Designing a minibinder for an archaeal leucine-rich repeat protein

The surface we are covering lies at the C-terminal end of an archaeal leucine-rich repeat domain-containing protein. It offers an exposed strand, neighbouring hydrophobic side chains and a positively charged tail.

Here is the target: MEYQGEEIVDEEVVVLKKIEEQIGKPPQVTVEENHVVRLNLYNTNFTDLTLLKPLRSLEAVNLDRTHLSSIKPLTSLPSLQELSISDTDLEDPSVLSNFTNLRILELSVNHIRSVAPLENLTSLEKLNLRATDVLDISPLKNMLNFAGLVLNKRG

And here is the starting binder: MFFGDDTLFSAKMPDGTYKELTLSELLDLADKEEDSTEFDTLVAVIDPNGKPILAPLKITFEPN

In silico complex, binder last:
């Protein structure tokens, strides 16, 4: 089935149409082998993350500047490697401990005080903590693949 | 590897030399600049076999 000029499996087109209905515009996507692999929902009113469950090939999602109550539904996405949830209402990062395959995590501009939930995310390559309340990064000691870390200046 | 107060990063200085600095000391240097500050560092980590190795880590400090 075609969606925005891309050939996509029918089940995933149904999901994209439901997302479009919620946000009032087509979501920006990247498609590989007829599957959605990247989804950009930046600065939309999207809130129902359970709609994303059929996107089993989804590798990256941008939810920056959305008003999320919980990111727990994202834990069912088997291919997810990149998650951007900057400038959201996220205060409790405890569910992030379930994202054991993440490589890139953008958490900037959030009221997060602890990164203890990330301590076992050993696939993590990049972490952005700019404009958070995090003071202690000792939980990150086991990050063997870590290539980039973004932090605040004091001022 | 441990990113506590005592963890040392071998950071490349502007003159091309390397200096052993803690995260707090890197932050002190970054605070002297108005814009974002980036350090190319090497830090000791333990590989899956228990062997210490030096791994590259780029640390960026950005203004709020």
């Amino acid at each position: 089935m075609e969606y925005q000029g891309e050939e996509i499996v029918d089940e995933e087109v149904v999901v994209l149409k439901k997302i479009e209905e919620q946000i009032g515009k087509p979501p920006q996507v990247t498609v590989e082998e007829n599957h959605v692999v990247r989804l950009n929902l930046y600065n939309t009113n999207f809130t129902d993350l359970t709609l994303l469950k059929p996107l089993r090939s989804l590798e990256a999602v941008n939810l920056d500047r959305t008003h999320l109550s919980s990111i727990k539904p994202l834990t069912s996405l088997p291919s997810l490697q990149e998650l951007s949830i900057s400038d959201t209402d996220l205060e409790d990062p405890s569910v992030l401990s379930n994202f054991t395959n993440l490589r890139i995590l953008e958490l900037s501009v959030n009221h997060i005080r602890s990164v203890a939930p990330l301590e076992n995310l050993t696939s993590l390559e990049k972490l952005n903590l700019r404009a958070t309340d995090v003071l202690d990064i000792s939980p990150l000691k086991n990050m063997l693949n870590f290539a980039g870390l973004v932090l605040n200046k004091r001022g | 590897m441990f990113f506590g107060d005592d963890t040392l990063f071998s950071a490349k200085m502007p003159d091309g030399t390397y200096k052993e600095l803690t995260l707090s000391e890197l932050l002190d240097l970054a605070d002297k600049e108005e814009d974002s500050t980036e350090f190319d560092t090497l830090v000791a980590v333990i590989d899956p076999n228990g062997k210490p190795i030096l791994a590259p880590l780029k640390i960026t400090f950005e203004p709020n």

The binder has 64 residues, so everything I number 130 or above belongs to the target. At the start, the binder's last strand pairs with the target's backbone from Ala147 to Lys153, while its helix rests against Ile137, Leu151, Lys153 and Arg154. All structures and binding effects here are computed, not measured. Each candidate is compared with the baseline, the best design so far.

1. We begin with L27F, T60S and F61L. Leu27, in the helix, lies against Lys153 and Arg154; in the last strand, Thr60 touches Val150 and pairs with Leu149 and Leu151, while Phe61 covers Leu151 and Lys153. Predicted affinity falls sharply, and the baseline stays. No reliable complex emerges, perhaps because smaller side chains leave the paired strand poorly supported.

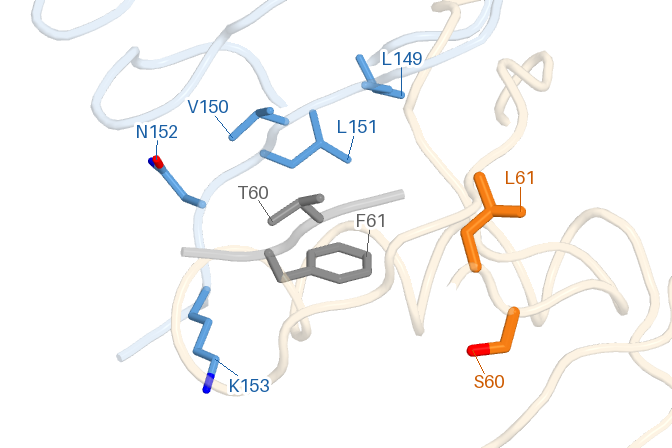
T60S and F61L beside target residues Leu149 to Lys153, with old side chains gray, new ones orange and the target's residues blue. Dashes in these pictures mark polar contacts in a single prediction; a bond that most other predictions lack is treated as absent in the text.

2. Next come F2K, F3Y and T7E, in the N-terminal loop. Phe2 grazes Ser138, Phe3 rests on Ile137 and Leu140, and Thr7 has no lasting contact. Predicted affinity is higher, so all three enter the baseline. Tyr3 settles on Leu135 and Leu151, Lys2 brushes Leu135, and Glu7 just reaches Lys141. The repositioned ring and the complementary charge may both help, though we cannot separate their effects.

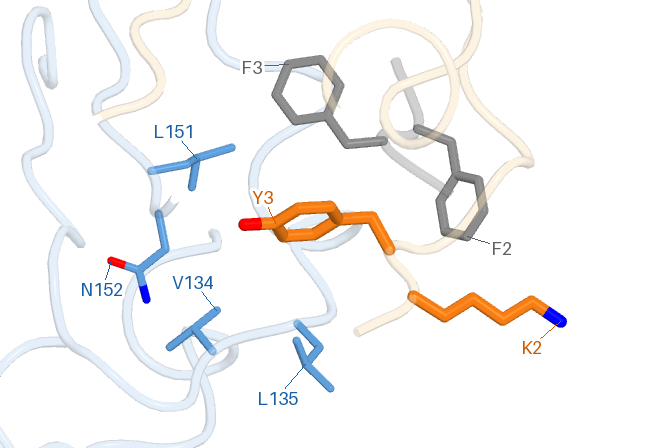
F3Y and F2K near the target's Val134, Leu135, Leu151 and Asn152.

3. Now take M1F, D28E and A55K. Met1 touches Leu135, Asn152 and Arg154, Asp28 in the helix forms a salt bridge with Arg154, and Ala55 in the last strand skims Leu144. The set is predicted to boost binding and is carried forward. Phe1 lies on Leu135 and Asn152, while Lys55 lines Leu144 and hydrogen-bonds to the Phe146 backbone. These contacts apparently outweigh what goes: the salt bridge at position 28, Tyr3's contact with Leu135, and Thr37's hydrogen bond to Lys153.

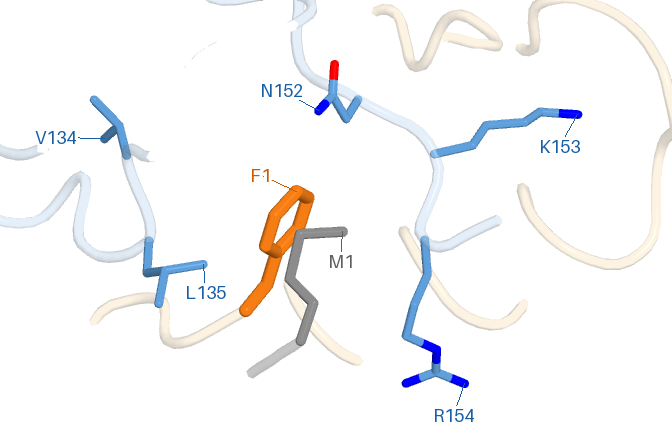
M1F with the target's Leu135, Asn152, Lys153 and Arg154.

4. This candidate combines Y3F, D31Y and L57F. Tyr3 now sits on Ile137 and Leu151, the helix's Asp31 holds Arg154 by a salt bridge and a hydrogen bond, and Leu57 fits against Phe146, Ala147 and Gly148. The result is a large predicted loss, with no credible docked structure. Removing the charge opposite Arg154 and crowding the strand are both plausible causes.

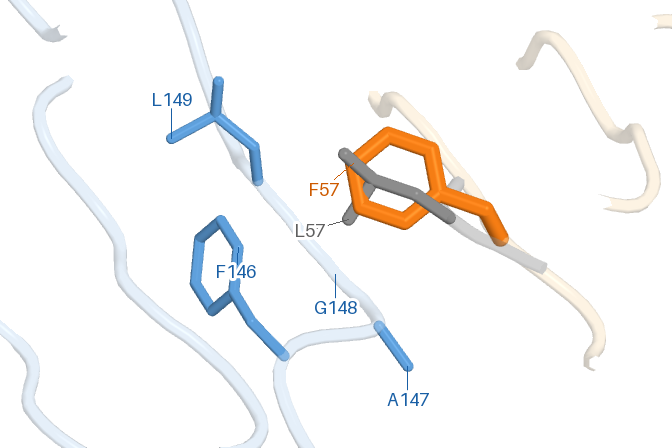
L57F against target residues Phe146 to Leu149.

5. Consider G4S, E34M and P63N, all in loops. The old residues make only glancing contacts: Gly4 with Asp136, Glu34 with Lys153, and Pro63 with Arg130 and Lys153. Predicted affinity is much lower, and the binder finds no dependable position. Such light contacts do not explain the result.

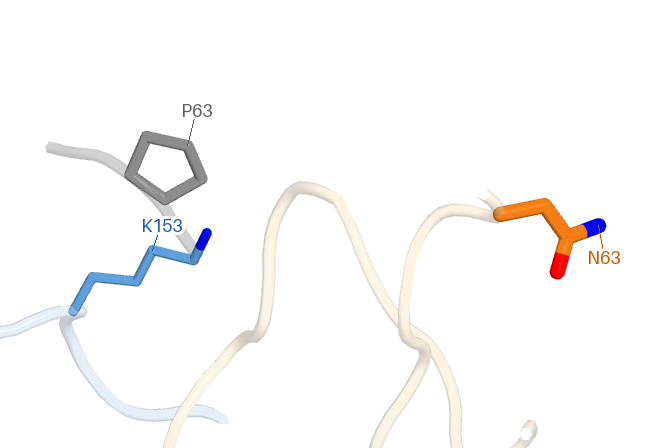
P63N near the target's Lys153.

6. We turn to L23T, A30K and P63D. In the helix, Leu23 nestles against Ile137 and Leu151, and Ala30's backbone hydrogen-bonds to Lys153; Pro63 remains at the margin. These replacements are expected to reduce affinity greatly, and the binding geometry becomes uncertain. Threonine may cover the hydrophobic patch poorly, and Lys30 brings positive charge toward an already positive tail.

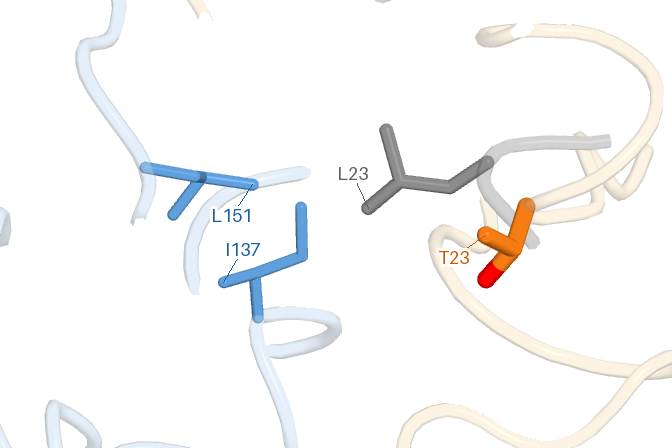
L23T facing the target's Ile137 and Leu151.

7. Here we have L23Y, P48I and F61P. Leu23 and Phe61 share Leu151, and Pro48, in a loop, leans on Leu144. Predicted affinity drops steeply, leaving no trustworthy complex. Proline lacks a backbone NH and suits strands poorly, so it may disturb the pairing; tyrosine may also be too bulky at position 23.

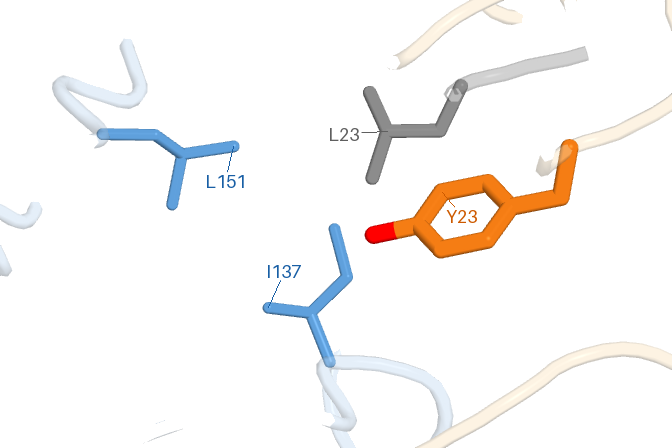
L23Y beside the target's Ile137 and Leu151.

8. The next replacements are K2G, Y3F and K55A. In the baseline, Lys2 makes backbone hydrogen bonds with Leu135 and Asp136, Tyr3 contacts Ile137 and Leu151, and Lys55 engages Leu144 and Phe146. Together they are predicted to diminish binding severely, and no convincing arrangement appears. Glycine may loosen the N-terminal loop, while alanine cannot supply lysine's reach.

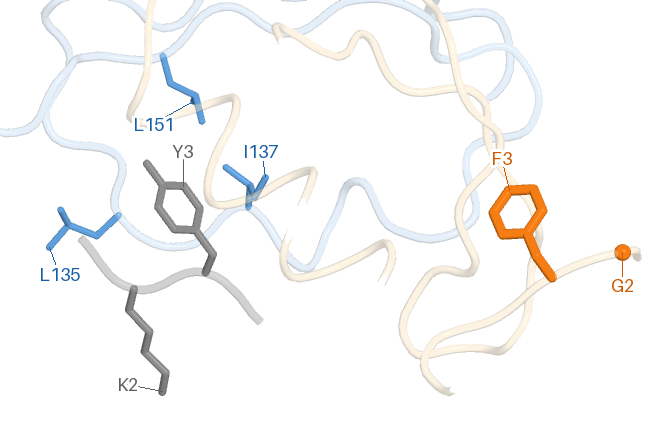
Y3F and K2G near the target's Leu135, Ile137 and Leu151.

9. Now for F1R, A30F and E34G. Phe1 rests on Leu135 and Asn152, Ala30's backbone binds Lys153, and Glu34 brushes that same lysine. Predicted affinity is far lower. Arg1 keeps only Leu135, and neither Phe30 nor Gly34 holds a contact. Asp31 also loses its packing and hydrogen bond with Arg154, and Glu33 its bond to Lys153, suggesting that the grip on the tail has loosened.

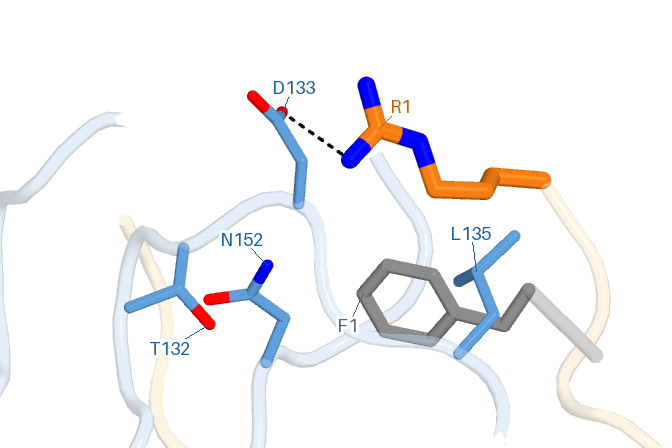
F1R among the target's Thr132, Asp133, Leu135 and Asn152.

10. P56A, F61M and E62L all fall in the last strand. Pro56 skims Phe146 and Ala147, and Phe61 covers Leu151. Glu62 touches Val150, forms a salt bridge with Arg130, and pairs with the backbone of Leu151 and Lys153. We get a heavy predicted loss and no well-defined complex. Leucine cannot balance Arg130's charge, which may contribute, as may the missing ring at position 61.

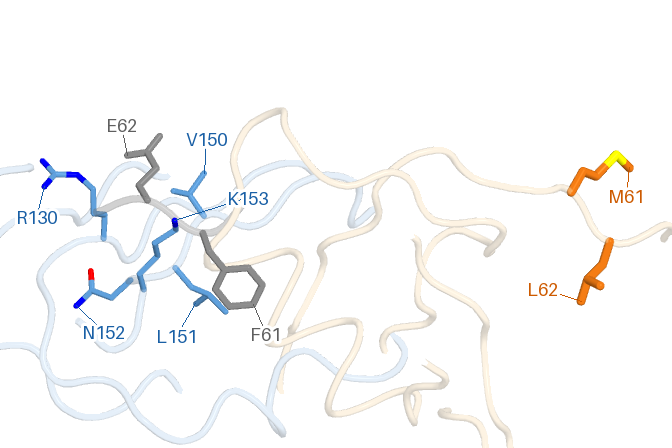
E62L and F61M with the target's Arg130 and Val150 to Lys153.

11. Let us look at Y3L, V45T and K55M. Tyr3 lies on Ile137 and Leu151, Val45 in the third strand meets Asn142 and Leu144, and Lys55 contacts Leu144 and the Phe146 backbone. Predicted affinity falls a long way. Leu3 shifts to Leu135, and Thr45 and Met55 retain only Leu144, although Thr37 regains its bond to Lys153. Methionine mimics lysine's hydrocarbon stem but lacks its hydrogen-bonding tip, which could be part of the cost.

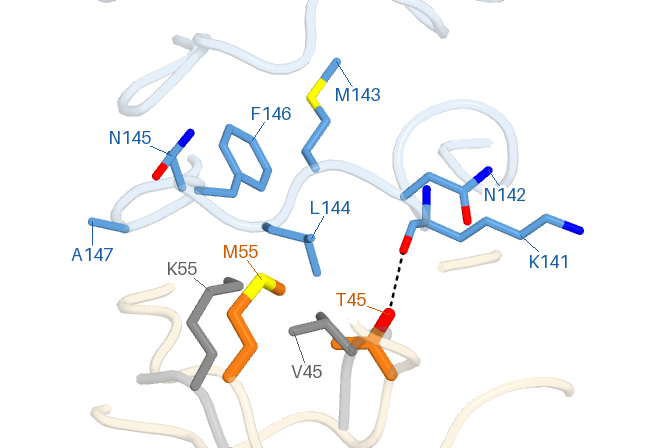
K55M and V45T along target residues Lys141 to Ala147.

12. This time the replacements are Y3F, P56M and N64Y. Tyr3 spans Ile137 and Leu151, Pro56 grazes Phe146 and Ala147, and the terminal Asn64 hydrogen-bonds to Asn152. The combination is expected to reduce affinity substantially. Phe3 keeps Ile137 but leaves Leu151, Met56 adds nothing new, and Tyr64 merely leans on Asn152. The lost hydrogen bond and thinner coverage of Leu151 are both possible reasons.

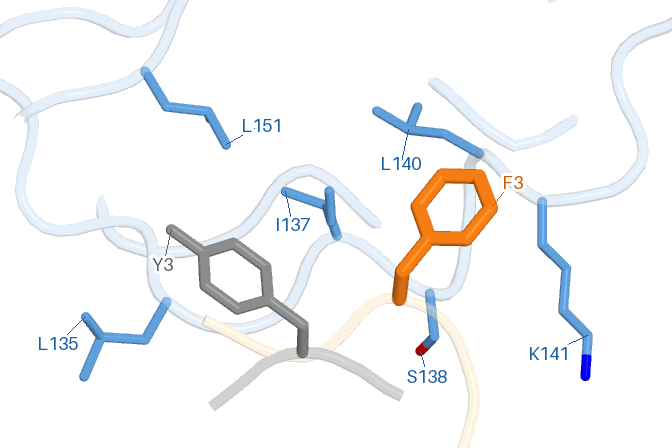
Y3F near the target's Leu135, Ile137, Leu140 and Leu151.

13. Take F1Y, G4R and L27P. Phe1 touches Leu135 and Asn152, Gly4 sits lightly by Asp136, and Leu27 supports Lys153 and Arg154. Predicted affinity is much lower, with no reliable placement of the binder. A proline within the helix is a natural suspect, so this says little about tyrosine at position 1.

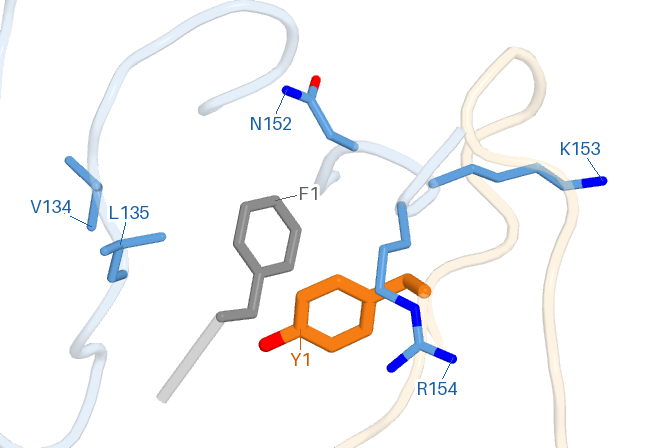
F1Y beside the target's Leu135, Asn152, Lys153 and Arg154.

14. We come to G4S, A44P and P63N. Gly4 grazes Asp136, Ala44 in the third strand grazes Asn142, and Pro63 just reaches Arg130 and Lys153. Predicted affinity rises, and this becomes the baseline. Ser4 lies against Asp136 and forms a backbone hydrogen bond with Leu135; Pro44 has no stable contact, and Asn63 stays peripheral. Phe1 also gains Arg154 and Tyr3 recovers Leu135, suggesting a better-seated N-terminus. Candidate 5 shares G4S and P63N, so the contrast points to harm from E34M, help from A44P, or both.

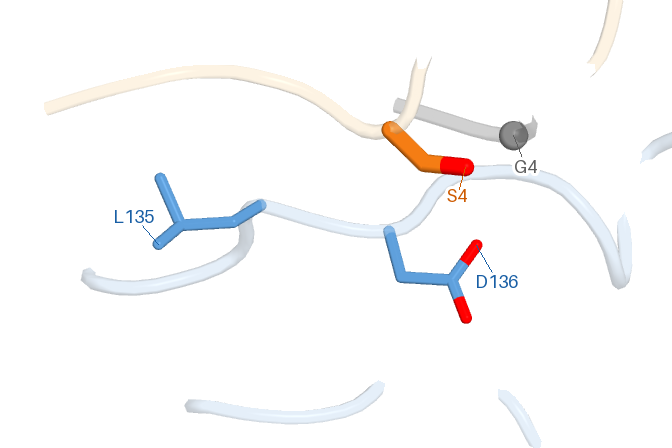
G4S next to the target's Leu135 and Asp136.

15. Next we examine Y3D, I46V and F61A. Tyr3 now covers Leu135 and Leu151 and hydrogen-bonds to the Asn152 backbone. Ile46, in the third strand, skims Asn142 and Leu144, while Phe61 spans Leu151 to Lys153. The predicted loss is large, and no credible complex forms. Removing both rings probably strips much of the cover from Leu151.

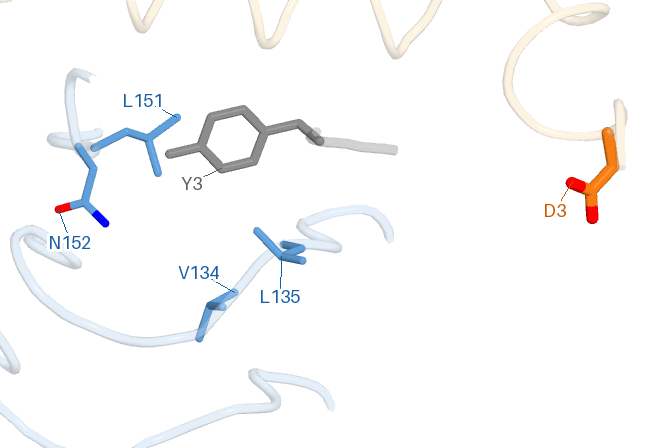
Y3D near the target's Val134, Leu135, Leu151 and Asn152.

16. Now consider F1Q, T41V and N63D. Phe1 contacts Leu135 and Asn152 to Arg154, with a backbone hydrogen bond to the arginine. Thr41, in the third strand, has no persistent contact, and Asn63 brushes Arg130 and Lys153. Predicted affinity is lower, so the baseline stands. Gln1 keeps Leu135 and hydrogen-bonds to Asn152, Asp63's backbone bonds to Arg130, and Val41 stays clear. The new polar contacts seemingly fail to make up for the ring's broad packing.

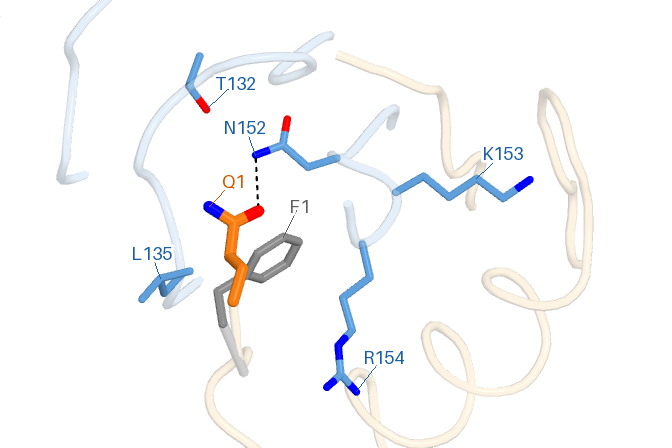
F1Q with the target's Leu135, Asn152, Lys153 and Arg154.

The best design is candidate 14, with a confidently modelled interface and far higher predicted affinity than the start. It carries M1F, F2K, F3Y, G4S, T7E, D28E, A44P, A55K and P63N.

Its sequence is: FKYSDDELFSAKMPDGTYKELTLSELLELADKEEDSTEFDTLVPVIDPNGKPILKPLKITFENN

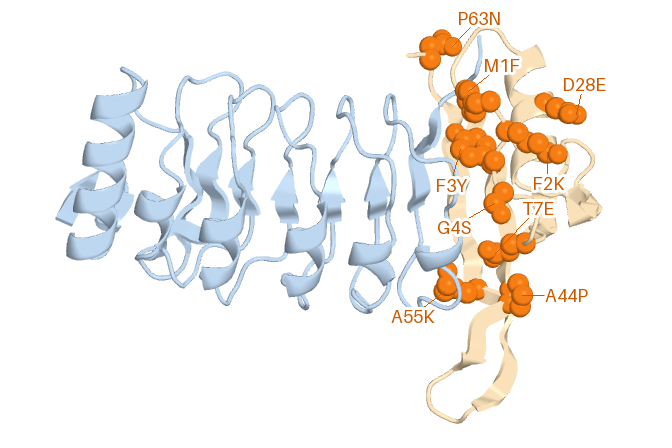
The final complex, with the target pale blue, the binder pale orange, and side chains that differ from the start as orange spheres.

So what does this target want? Replacements always come in groups, so individual preferences remain inferences. The predictions favor an intact strand, with binder residues Lys58, Thr60 and Glu62 pairing along the target's backbone from Ala147 to Lys153, and Leu57 packed alongside. They favor hydrophobic cover for Leu135, Ile137 and Leu151, supplied by rings at Phe1, Tyr3 and Phe61 and by the aliphatic Leu23, with Ser4 holding the N-terminal loop against the target.

Around that core, they favor acidic partners for the target's positive charges: Asp31 for Arg154, Glu62 for Arg130, and perhaps Glu7 near Lys141. Lys153 is held by Leu27 and the backbones of Ala30, Glu33 and Asp35. Leu144 suits the nonpolar Val45 and Pro48, plus Lys55, whose long side chain also reaches the Phe146 backbone.

The predictions argue against trading those rings for smaller or polar side chains, removing the acids at positions 31, 34 and 62, enlarging Ala30, or putting proline in the helix or at position 61.